The starting design is a 125-residue nanobody that lays CDR1 and CDR3, with a little of CDR2, across a largely helical face of its target, a maltose/galactoside acetyltransferase domain-containing protein from Sellimonas intestinalis. All structures and binding outcomes here are computed, not measured.

The target sequence, possibly a single domain of the protein: MDYEKFRLQVRDLATKAYKDLKEESKDYGELRQKCKKYCTGLLYRDKDMGNYVKGCFEKLFIHDLRDAQITHLSD

The starting binder: QVQLQESGGGLVQAGGSLRLSCAASLRLFSLHIMGWYRQAPGKEREFVATISVLGFTDYADSVKGRFTISRDNAKNTVYLQMNSLKPEDTAVYYCAAIYGFGDWISREEEEYTYWGQGTQVTVSS

Co-folded model of the target and the binder:
């Protein structure tokens, strides 16, 4: 088995899952909560795969925040 | 609220066919493994069939070749086509769901998070 090819396939699947989670989220707070809940479910069944998908989500989330506006809390 | 609702059960003669449907109101339906289980009176609930996020399927040996699980993500629905029914298939059939990934499947009922109320299938001899 080509391990590099397998890792890229998992990354592509994780990216698709992230897009689905994002489409059903109203804001980045909700997206973060949905990603956490989904990954918690995966970790229960396969710790290594769950952690890998979690890492993929974290990178995508940081990338998305690059263009997000900062909302300041009331002083 | 009911998040999984089975339908299509009923009374059928041995050798006949039925198609069960499970309508899901689950958010992120496309990210769930779906499963069918059944329970006959006085017996433990047993695995029937499962389908992964990507559509990979698995079946209990007792139903292989007779039952087909399928899903329609656009309709948030999973199906169980049951052919060549036997009196031994008489049971309440339950739909179940859990978050999944890729071709992951689940045969273990303890892993499933959501369960339907069940639909009765009765196969007369």
């Amino acid at each position: 088995m080509d391990y590099e090819k397998f890792r890229l396939q998992v990354r592509d699947l994780a990216t698709k899952a992230y897009k689905d989670l994002k489409e059903e989220s109203k804001d980045y707070g909700e997206l973060r909560q949905k990603c956490k809940k989904y990954c918690t479910g995966l970790l229960y069944r396969d710790k290594d795969m769950g952690n890998y998908v979690k890492g993929c989500f974290e990178k995508l989330f940081i990338h998305d925040l690059r263009d997000a506006q900062i909302t300041h809390l009331s002083d | 609220q009911v998040q999984l609702q089975e339908s299509g059960g009923g009374l059928v003669q041995a050798g006949g066919s039925l198609r069960l449907s499970c309508a899901a109101s689950l958010r992120l339906f496309s990210l769930h493994i779906m499963g069918w289980y059944r329970q006959a009176p006085g017996k433990e609930r047993e695995f029937v069939a499962t389908i992964s996020v990507l559509g990979f399927t698995d079946y209990a040996d007792s139903v292989k070749g007779r039952f087909t699980i399928s899903r329609d993500n656009a309709k948030n629905t999973v199906y169980l086509q049951m052919n060549s029914l036997k009196p031994e298939d008489t049971a309440v059939y339950y739909c179940a769901a859990i978050y999944g990934f890729g071709d992951w499947i689940s045969r273990e009922e303890e892993e499933y998070t959501y369960w339907g109320q069940g639909t009765q299938v009765t196969v007369s001899s």

Numbering runs sequentially along each chain and follows no antibody scheme. In CDR1, binder Arg27 forms a salt bridge with target Glu24, binder Ser30 hydrogen-bonds to target Asp20, and binder Leu28 and Leu31 gather around target Leu21. In CDR2, binder Leu54 meets target Leu13.

In CDR3, binder Tyr99 and the Gly100 backbone engage target Tyr38, while binder Phe101 and Trp104 cover a patch around target Leu42 and Met49. Target Arg45 hydrogen-bonds to the backbone of binder Ile105 and pairs with binder Glu111. Every substitution below is in the binder, and each variant is compared with the parent sequence, meaning the best design up to that point.

## Variant 1

We begin with p.Leu54Tyr and p.Ser106Trp. Leu54 rests against target Leu13, and binder Ser106 grazes target Arg45. Together, the substitutions are predicted to make the nanobody bind far worse. No reliable pose emerges. Either large ring might crowd its surroundings, but their effects cannot be separated.

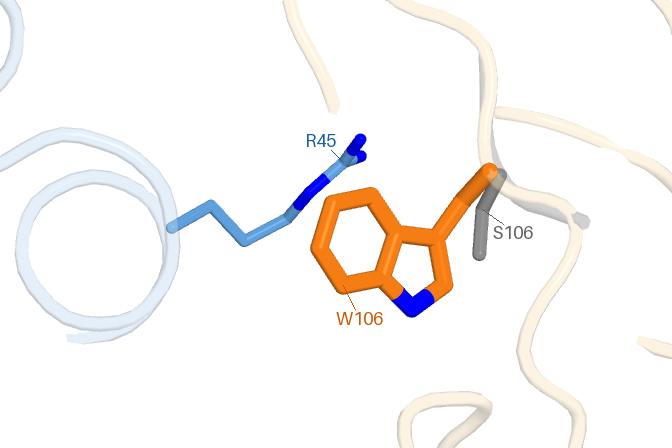
The p.Ser106Trp site beside target Arg45, overlaid on the parent pose, with the old side chain gray, the new one orange and the target blue. Here and below, any dashes link polar atoms that lie close in one sampled model; a bond that most other predictions lack is treated as absent in the text.

## Variant 2

Here p.Leu28Gly accompanies p.Tyr99Arg. The leucine contacts target Leu21 and Glu24, and the tyrosine lies against target Lys37 and Tyr38. The resulting complex is likely far looser than with the parent sequence. The binder cannot be placed with confidence, plausibly because two loops give up packing at once and the arginine brings positive charge toward target Lys37.

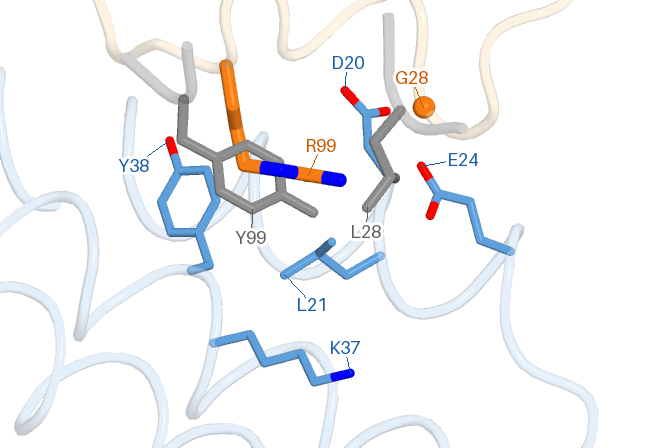
The p.Tyr99Arg and p.Leu28Gly substitutions with target Asp20, Leu21, Glu24, Lys37 and Tyr38.

## Variant 3

The substitution p.Leu28Thr replaces that same leucine, which also hydrogen-bonds to target Glu24 through its backbone. With threonine, engagement with the target will likely be enhanced. Thr28 keeps the backbone bond, adds another hydrogen bond to target Glu24 and nestles against target Asp20 and Leu21, while binder Arg27 now leans on target Lys34. A small side chain offering both hydroxyl and methyl seems to suit this mixed acidic and nonpolar surface. This becomes the parent sequence.

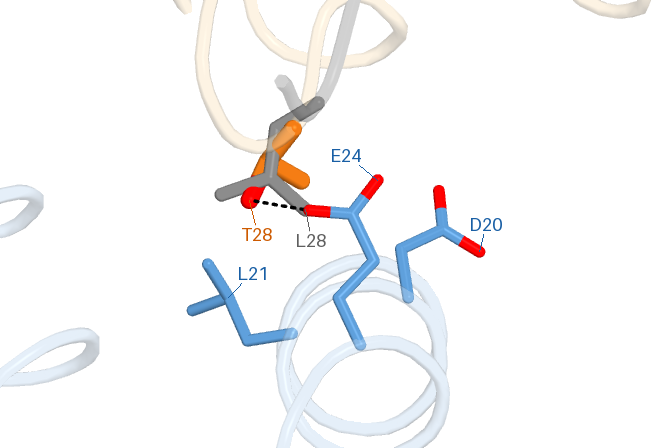
The p.Leu28Thr substitution with target Asp20, Leu21 and Glu24.

## Variant 4

Next come p.Leu31Arg and p.Ile105Tyr. The leucine sits among target Ala17, Leu21 and Tyr38, and the isoleucine backbone bonds to target Arg45. The pair makes predicted binding worse. The binder adopts a different pose, with Arg31 salt-bridged to target Asp20 but pressed against the like-charged target Lys16, and binder Tyr105 only brushing target Arg45. The new ion pair apparently does not repay the lost contacts.

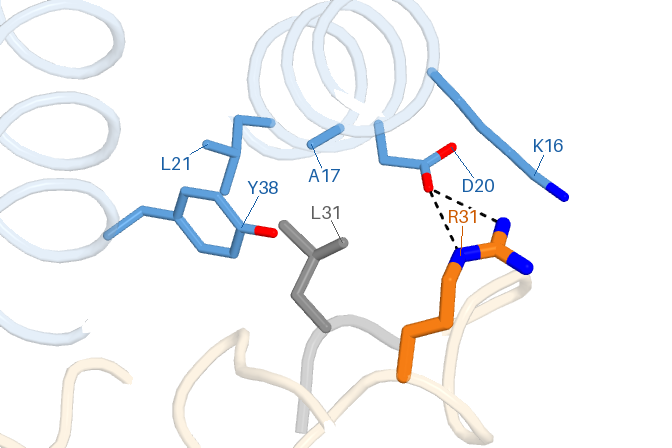
The p.Leu31Arg substitution with target Lys16, Ala17, Asp20, Leu21 and Tyr38.

## Variant 5

This variant combines p.Leu31Ile, beside target Ala17, Leu21 and Tyr38, with p.Phe101Met. The phenylalanine is surrounded by target Val10, Leu13, Ala14, Leu42, Met49 and Val53. The complex is likely much looser than the parent's, and it has no dependable geometry. Both replacements are hydrophobic, so shape probably matters at one or both sites.

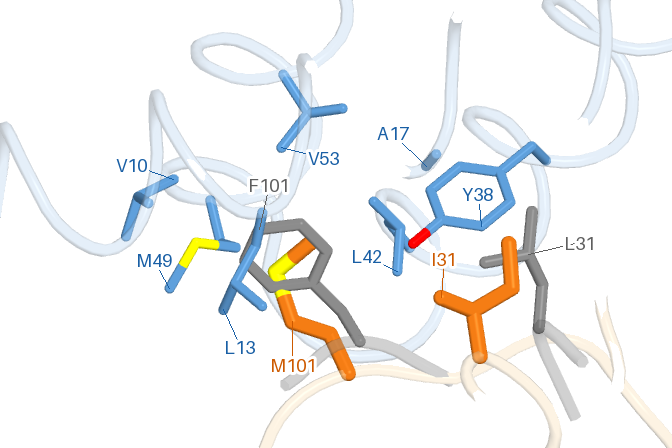
The p.Phe101Met and p.Leu31Ile substitutions with target Val10, Leu13, Ala17, Tyr38, Leu42, Met49 and Val53.

## Variant 6

With p.Phe29His we change a CDR1 residue that has no consistent target contact. Engagement will likely be severely impaired. No convincing pose is found, and the interface contacts do not explain why. The phenylalanine may support the loop's own conformation.

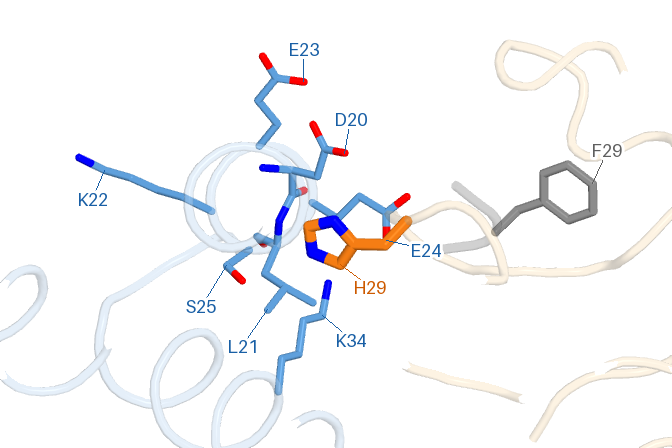
The p.Phe29His substitution overlaid on the parent pose, with target Asp20 through Ser25 and Lys34.

## Variant 7

In p.Trp104Gly, the outgoing indole spreads over target Leu42, Arg45, Asp46 and Met49. Glycine is predicted to make binding far worse. The binder's placement becomes uncertain, as might follow from removing a broad packing surface and making CDR3 more flexible.

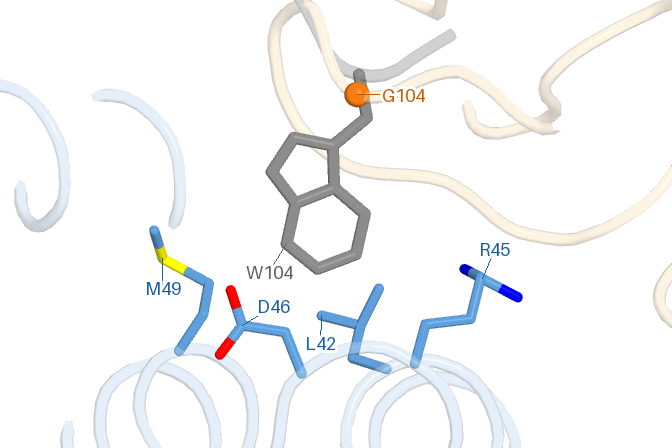
The p.Trp104Gly substitution with target Leu42, Arg45, Asp46 and Met49.

## Variant 8

The substitution p.Thr28His replaces the threonine that touches target Asp20 and Leu21 and hydrogen-bonds to target Glu24. This complex is likely far looser than with the parent sequence. There is no trustworthy pose to inspect, but the larger imidazole may be unable to match threonine's close fit and bonding geometry.

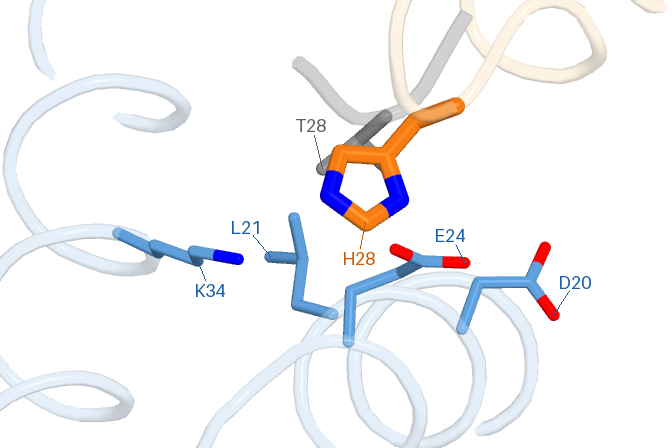
The p.Thr28His substitution with target Asp20, Leu21, Glu24 and Lys34.

## Variant 9

Now p.Ser106Tyr alters the serine at the edge of target Arg45. If the binder takes it on, engagement will likely be impaired. Tyr106 does lie against that arginine, but the salt bridge from binder Glu111 disappears. The ring seems to gain its contact at the expense of a more useful one.

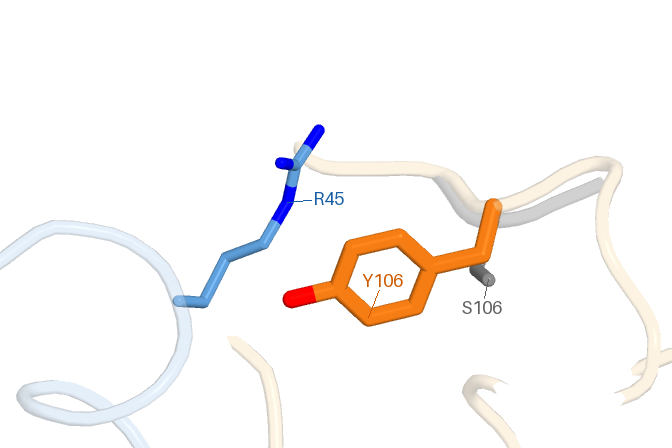
The p.Ser106Tyr substitution with target Arg45.

## Variant 10

Here p.Tyr99Arg joins p.Trp104Phe. The tyrosine covers target Lys37 and Tyr38, and the tryptophan covers target Leu42, Arg45, Asp46 and Met49. Together they make computed binding far worse, leaving no well-defined arrangement. Both aromatic contacts change, so neither substitution can take the blame alone.

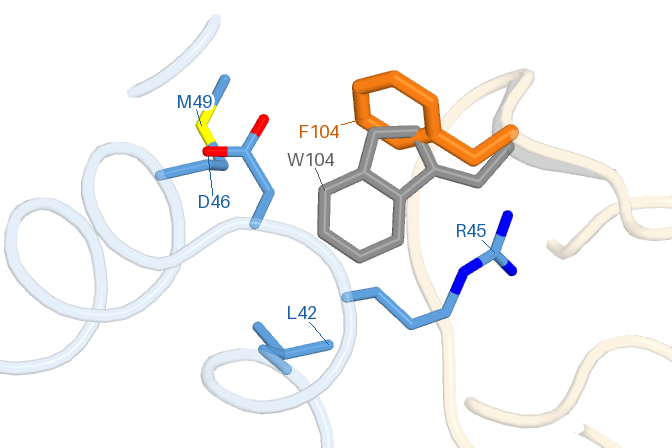
The p.Trp104Phe substitution overlaid on the parent pose, with target Leu42, Arg45, Asp46 and Met49.

## Variant 11

The substitution p.Arg27Gln changes an arginine that, in the current parent, pairs with target Glu30 while lying against the positively charged target Lys34. The complex is likely tighter than before. Gln27 only skims target Glu24, Lys34 and Lys37, so relief of charge repulsion plausibly outweighs the lost salt bridge. The parent sequence now carries Gln27 and Thr28.

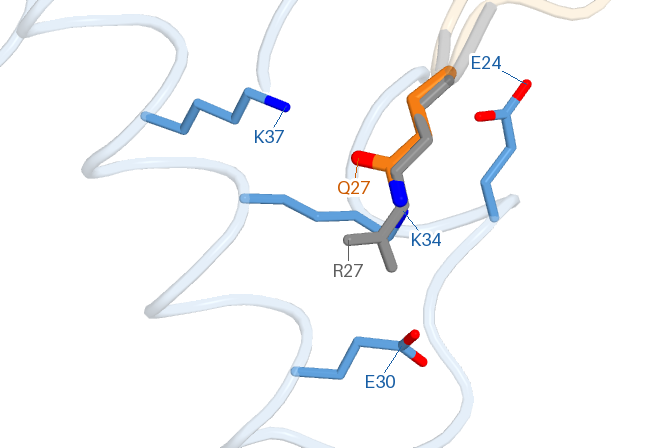
The p.Arg27Gln substitution with target Glu24, Glu30, Lys34 and Lys37.

## Variant 12

Next are p.Phe101Glu and p.Ile105Leu. The phenylalanine occupies the hydrophobic pocket between the target's helices, and the isoleucine backbone bonds to target Arg45. Engagement will likely be greatly weakened, and the binder finds no clear position. Burying a carboxylate in that pocket should be costly, although a contribution from the leucine cannot be excluded.

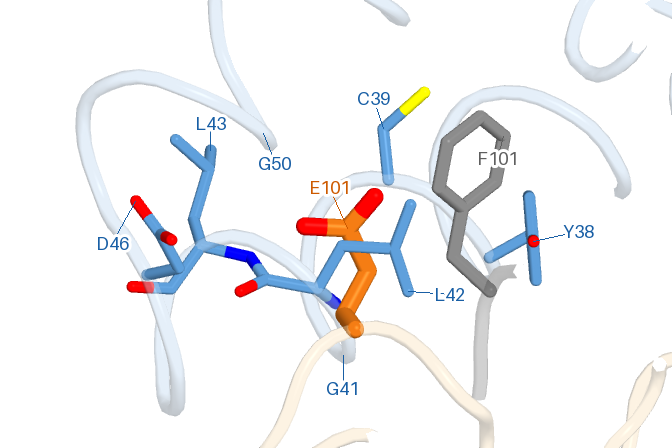
The p.Phe101Glu substitution overlaid on the parent pose, with target residues including Tyr38, Leu42, Leu43 and Asp46.

## Variant 13

This time p.Trp104Phe stands alone, replacing the indole across target Leu42, Arg45, Asp46 and Met49. It is predicted to make the nanobody bind far worse. Of those partners, Phe104 retains only Met49. Aromatic character appears insufficient without tryptophan's reach and shape.

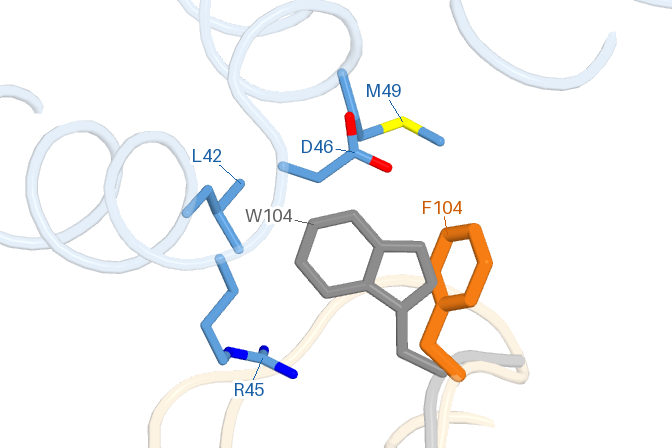
The p.Trp104Phe substitution with target Leu42, Arg45, Asp46 and Met49.

## Variant 14

With p.Glu111Trp we replace the binder's salt-bridge partner for target Arg45. The complex is likely much looser than the parent's. Its geometry is unresolved, but tryptophan cannot supply the negative charge, and its bulk may also disturb CDR3.

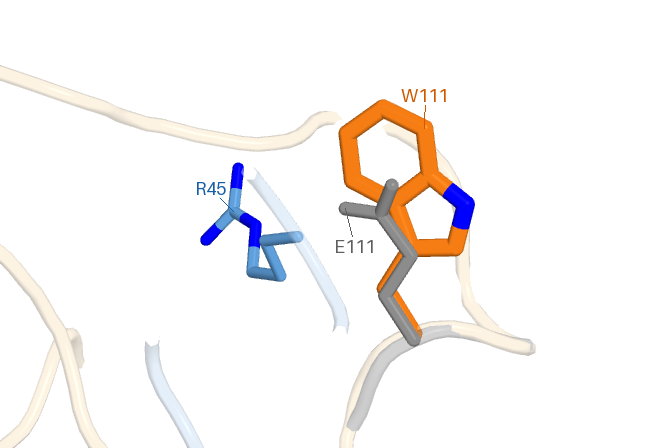
The p.Glu111Trp substitution overlaid on the parent pose, with target Arg45.

## Variant 15

The substitution p.Trp104Thr returns to the tryptophan on target Leu42, Arg45, Asp46 and Met49. Engagement will likely be impaired. Thr104 scarcely reaches target Arg45, which loses its hydrogen bond to the binder's Ile105 backbone and gains packing from binder Glu111. Lost indole coverage is again the probable cost. The penalty is milder than with phenylalanine, however, so side-chain size alone does not explain the ranking.

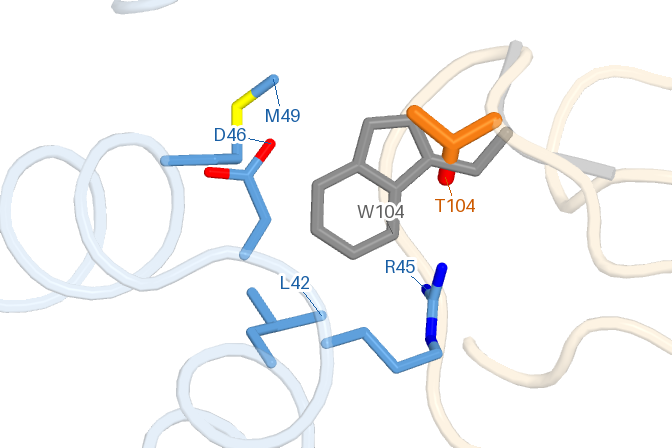
The p.Trp104Thr substitution with target Leu42, Arg45, Asp46 and Met49.

## Variant 16

In p.Tyr99Phe, the ring lying on target Lys37 and Tyr38 sheds its hydroxyl. This makes predicted binding far worse, with no reliable docked structure. The parent's packing contacts do not account for so large an effect, though the hydroxyl might help organize the loop.

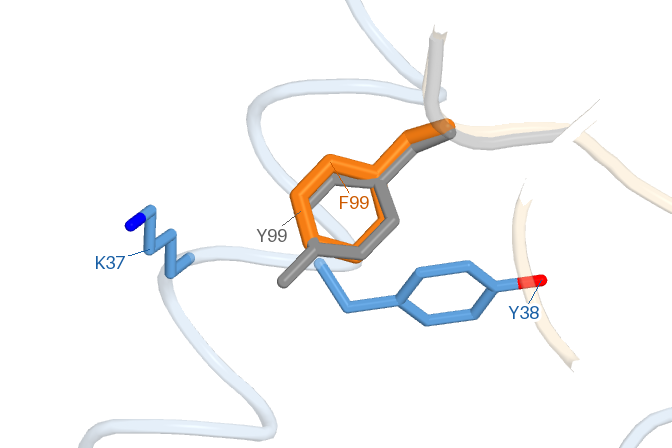
The p.Tyr99Phe substitution overlaid on the parent pose, with target Lys37 and Tyr38.

## Variant 17

This variant pairs p.Leu31Val with p.Ser106Tyr. The leucine contacts target Ala17, Leu21 and Tyr38, and the serine lightly meets target Arg45. The complex is likely far looser, and no pose is secure. The tyrosine alone costs less in an earlier parent, which suggests that the shorter valine adds to the penalty.

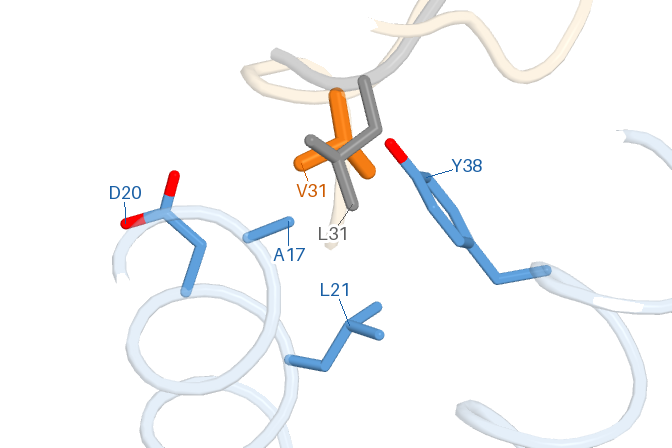
The p.Leu31Val substitution with target Ala17, Asp20, Leu21 and Tyr38.

## Variant 18

The substitution p.Leu54Arg changes the CDR2 contact with target Leu13. Engagement will likely be sharply reduced. The binder has no settled orientation, perhaps because a long, charged side chain is a poor partner for that nonpolar spot.

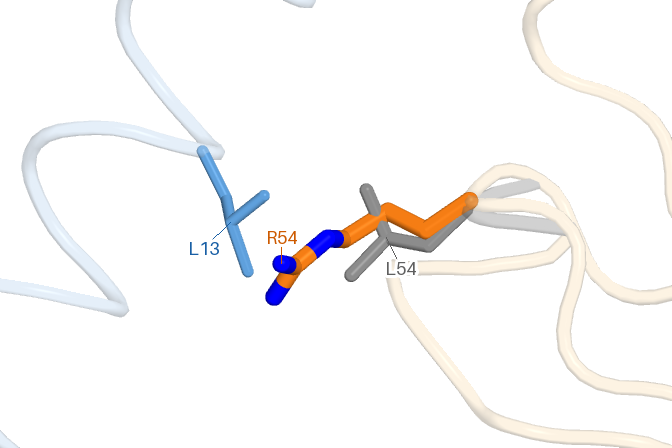
The p.Leu54Arg substitution overlaid on the parent pose, with target Leu13.

## Variant 19

Here p.Asp103Thr and p.Glu108Asn replace two acidic CDR3 residues, neither in steady contact with the target. The pair is predicted to make the nanobody bind better. The new residues form no lasting target contacts either, so direct interactions do not explain the gain. Reduced negative charge or altered loop preferences could contribute, through either substitution or both. The two are carried forward.

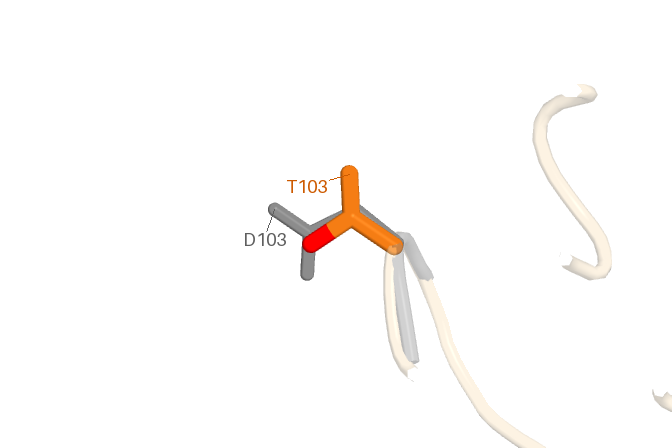
The p.Asp103Thr substitution, with no target residue near enough to be drawn.

## The resulting design and what the target favors

The best design overall is variant 19, which carries p.Arg27Gln, p.Leu28Thr, p.Asp103Thr and p.Glu108Asn. It is predicted to bind far better than the start, through a confidently modelled interface in which binder Gln27 rests on target Lys34.

Its sequence: QVQLQESGGGLVQAGGSLRLSCAASLQTFSLHIMGWYRQAPGKEREFVATISVLGFTDYADSVKGRFTISRDNAKNTVYLQMNSLKPEDTAVYYCAAIYGFGTWISRNEEEYTYWGQGTQVTVSS

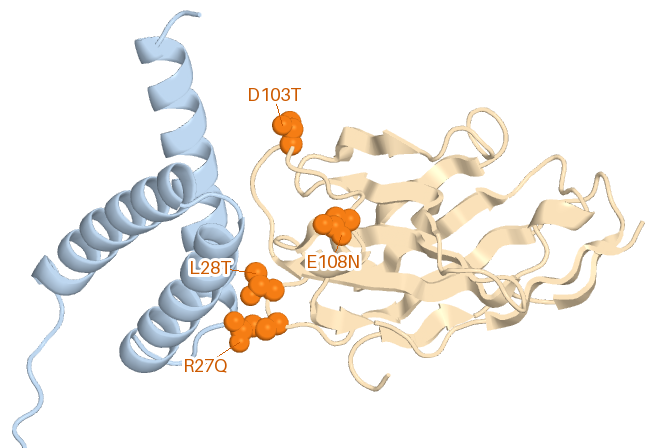
The whole final complex, with the target pale blue, the binder pale orange and the side chains that differ from the start as orange spheres.

The predictions favor a closely fitted hydrophobic center: binder Phe101 in the pocket between helices, Trp104 across target Leu42 and Met49, and binder Tyr99, hydroxyl included, on target Lys37 and Tyr38. Leucines at binder positions 31 and 54 complete this surface. The case for positions 31 and 101 rests on their contacts and on paired substitutions only.

Around that center, the predictions prefer neutral glutamine to arginine at binder position 27, near target Lys34, and a compact, hydrogen-bonding threonine at position 28, facing target Glu24. They favor an acid at binder position 111 for target Arg45, with a small residue at binder position 106. Away from direct contact, they favor keeping binder Phe29 and taking the neutral pair Thr103 and Asn108.

The changes to avoid, by these predictions, are charges on the nonpolar contacts, bulky rings at binder positions 28, 106 or 111, and seemingly conservative swaps of Tyr99 or Trp104 for phenylalanine.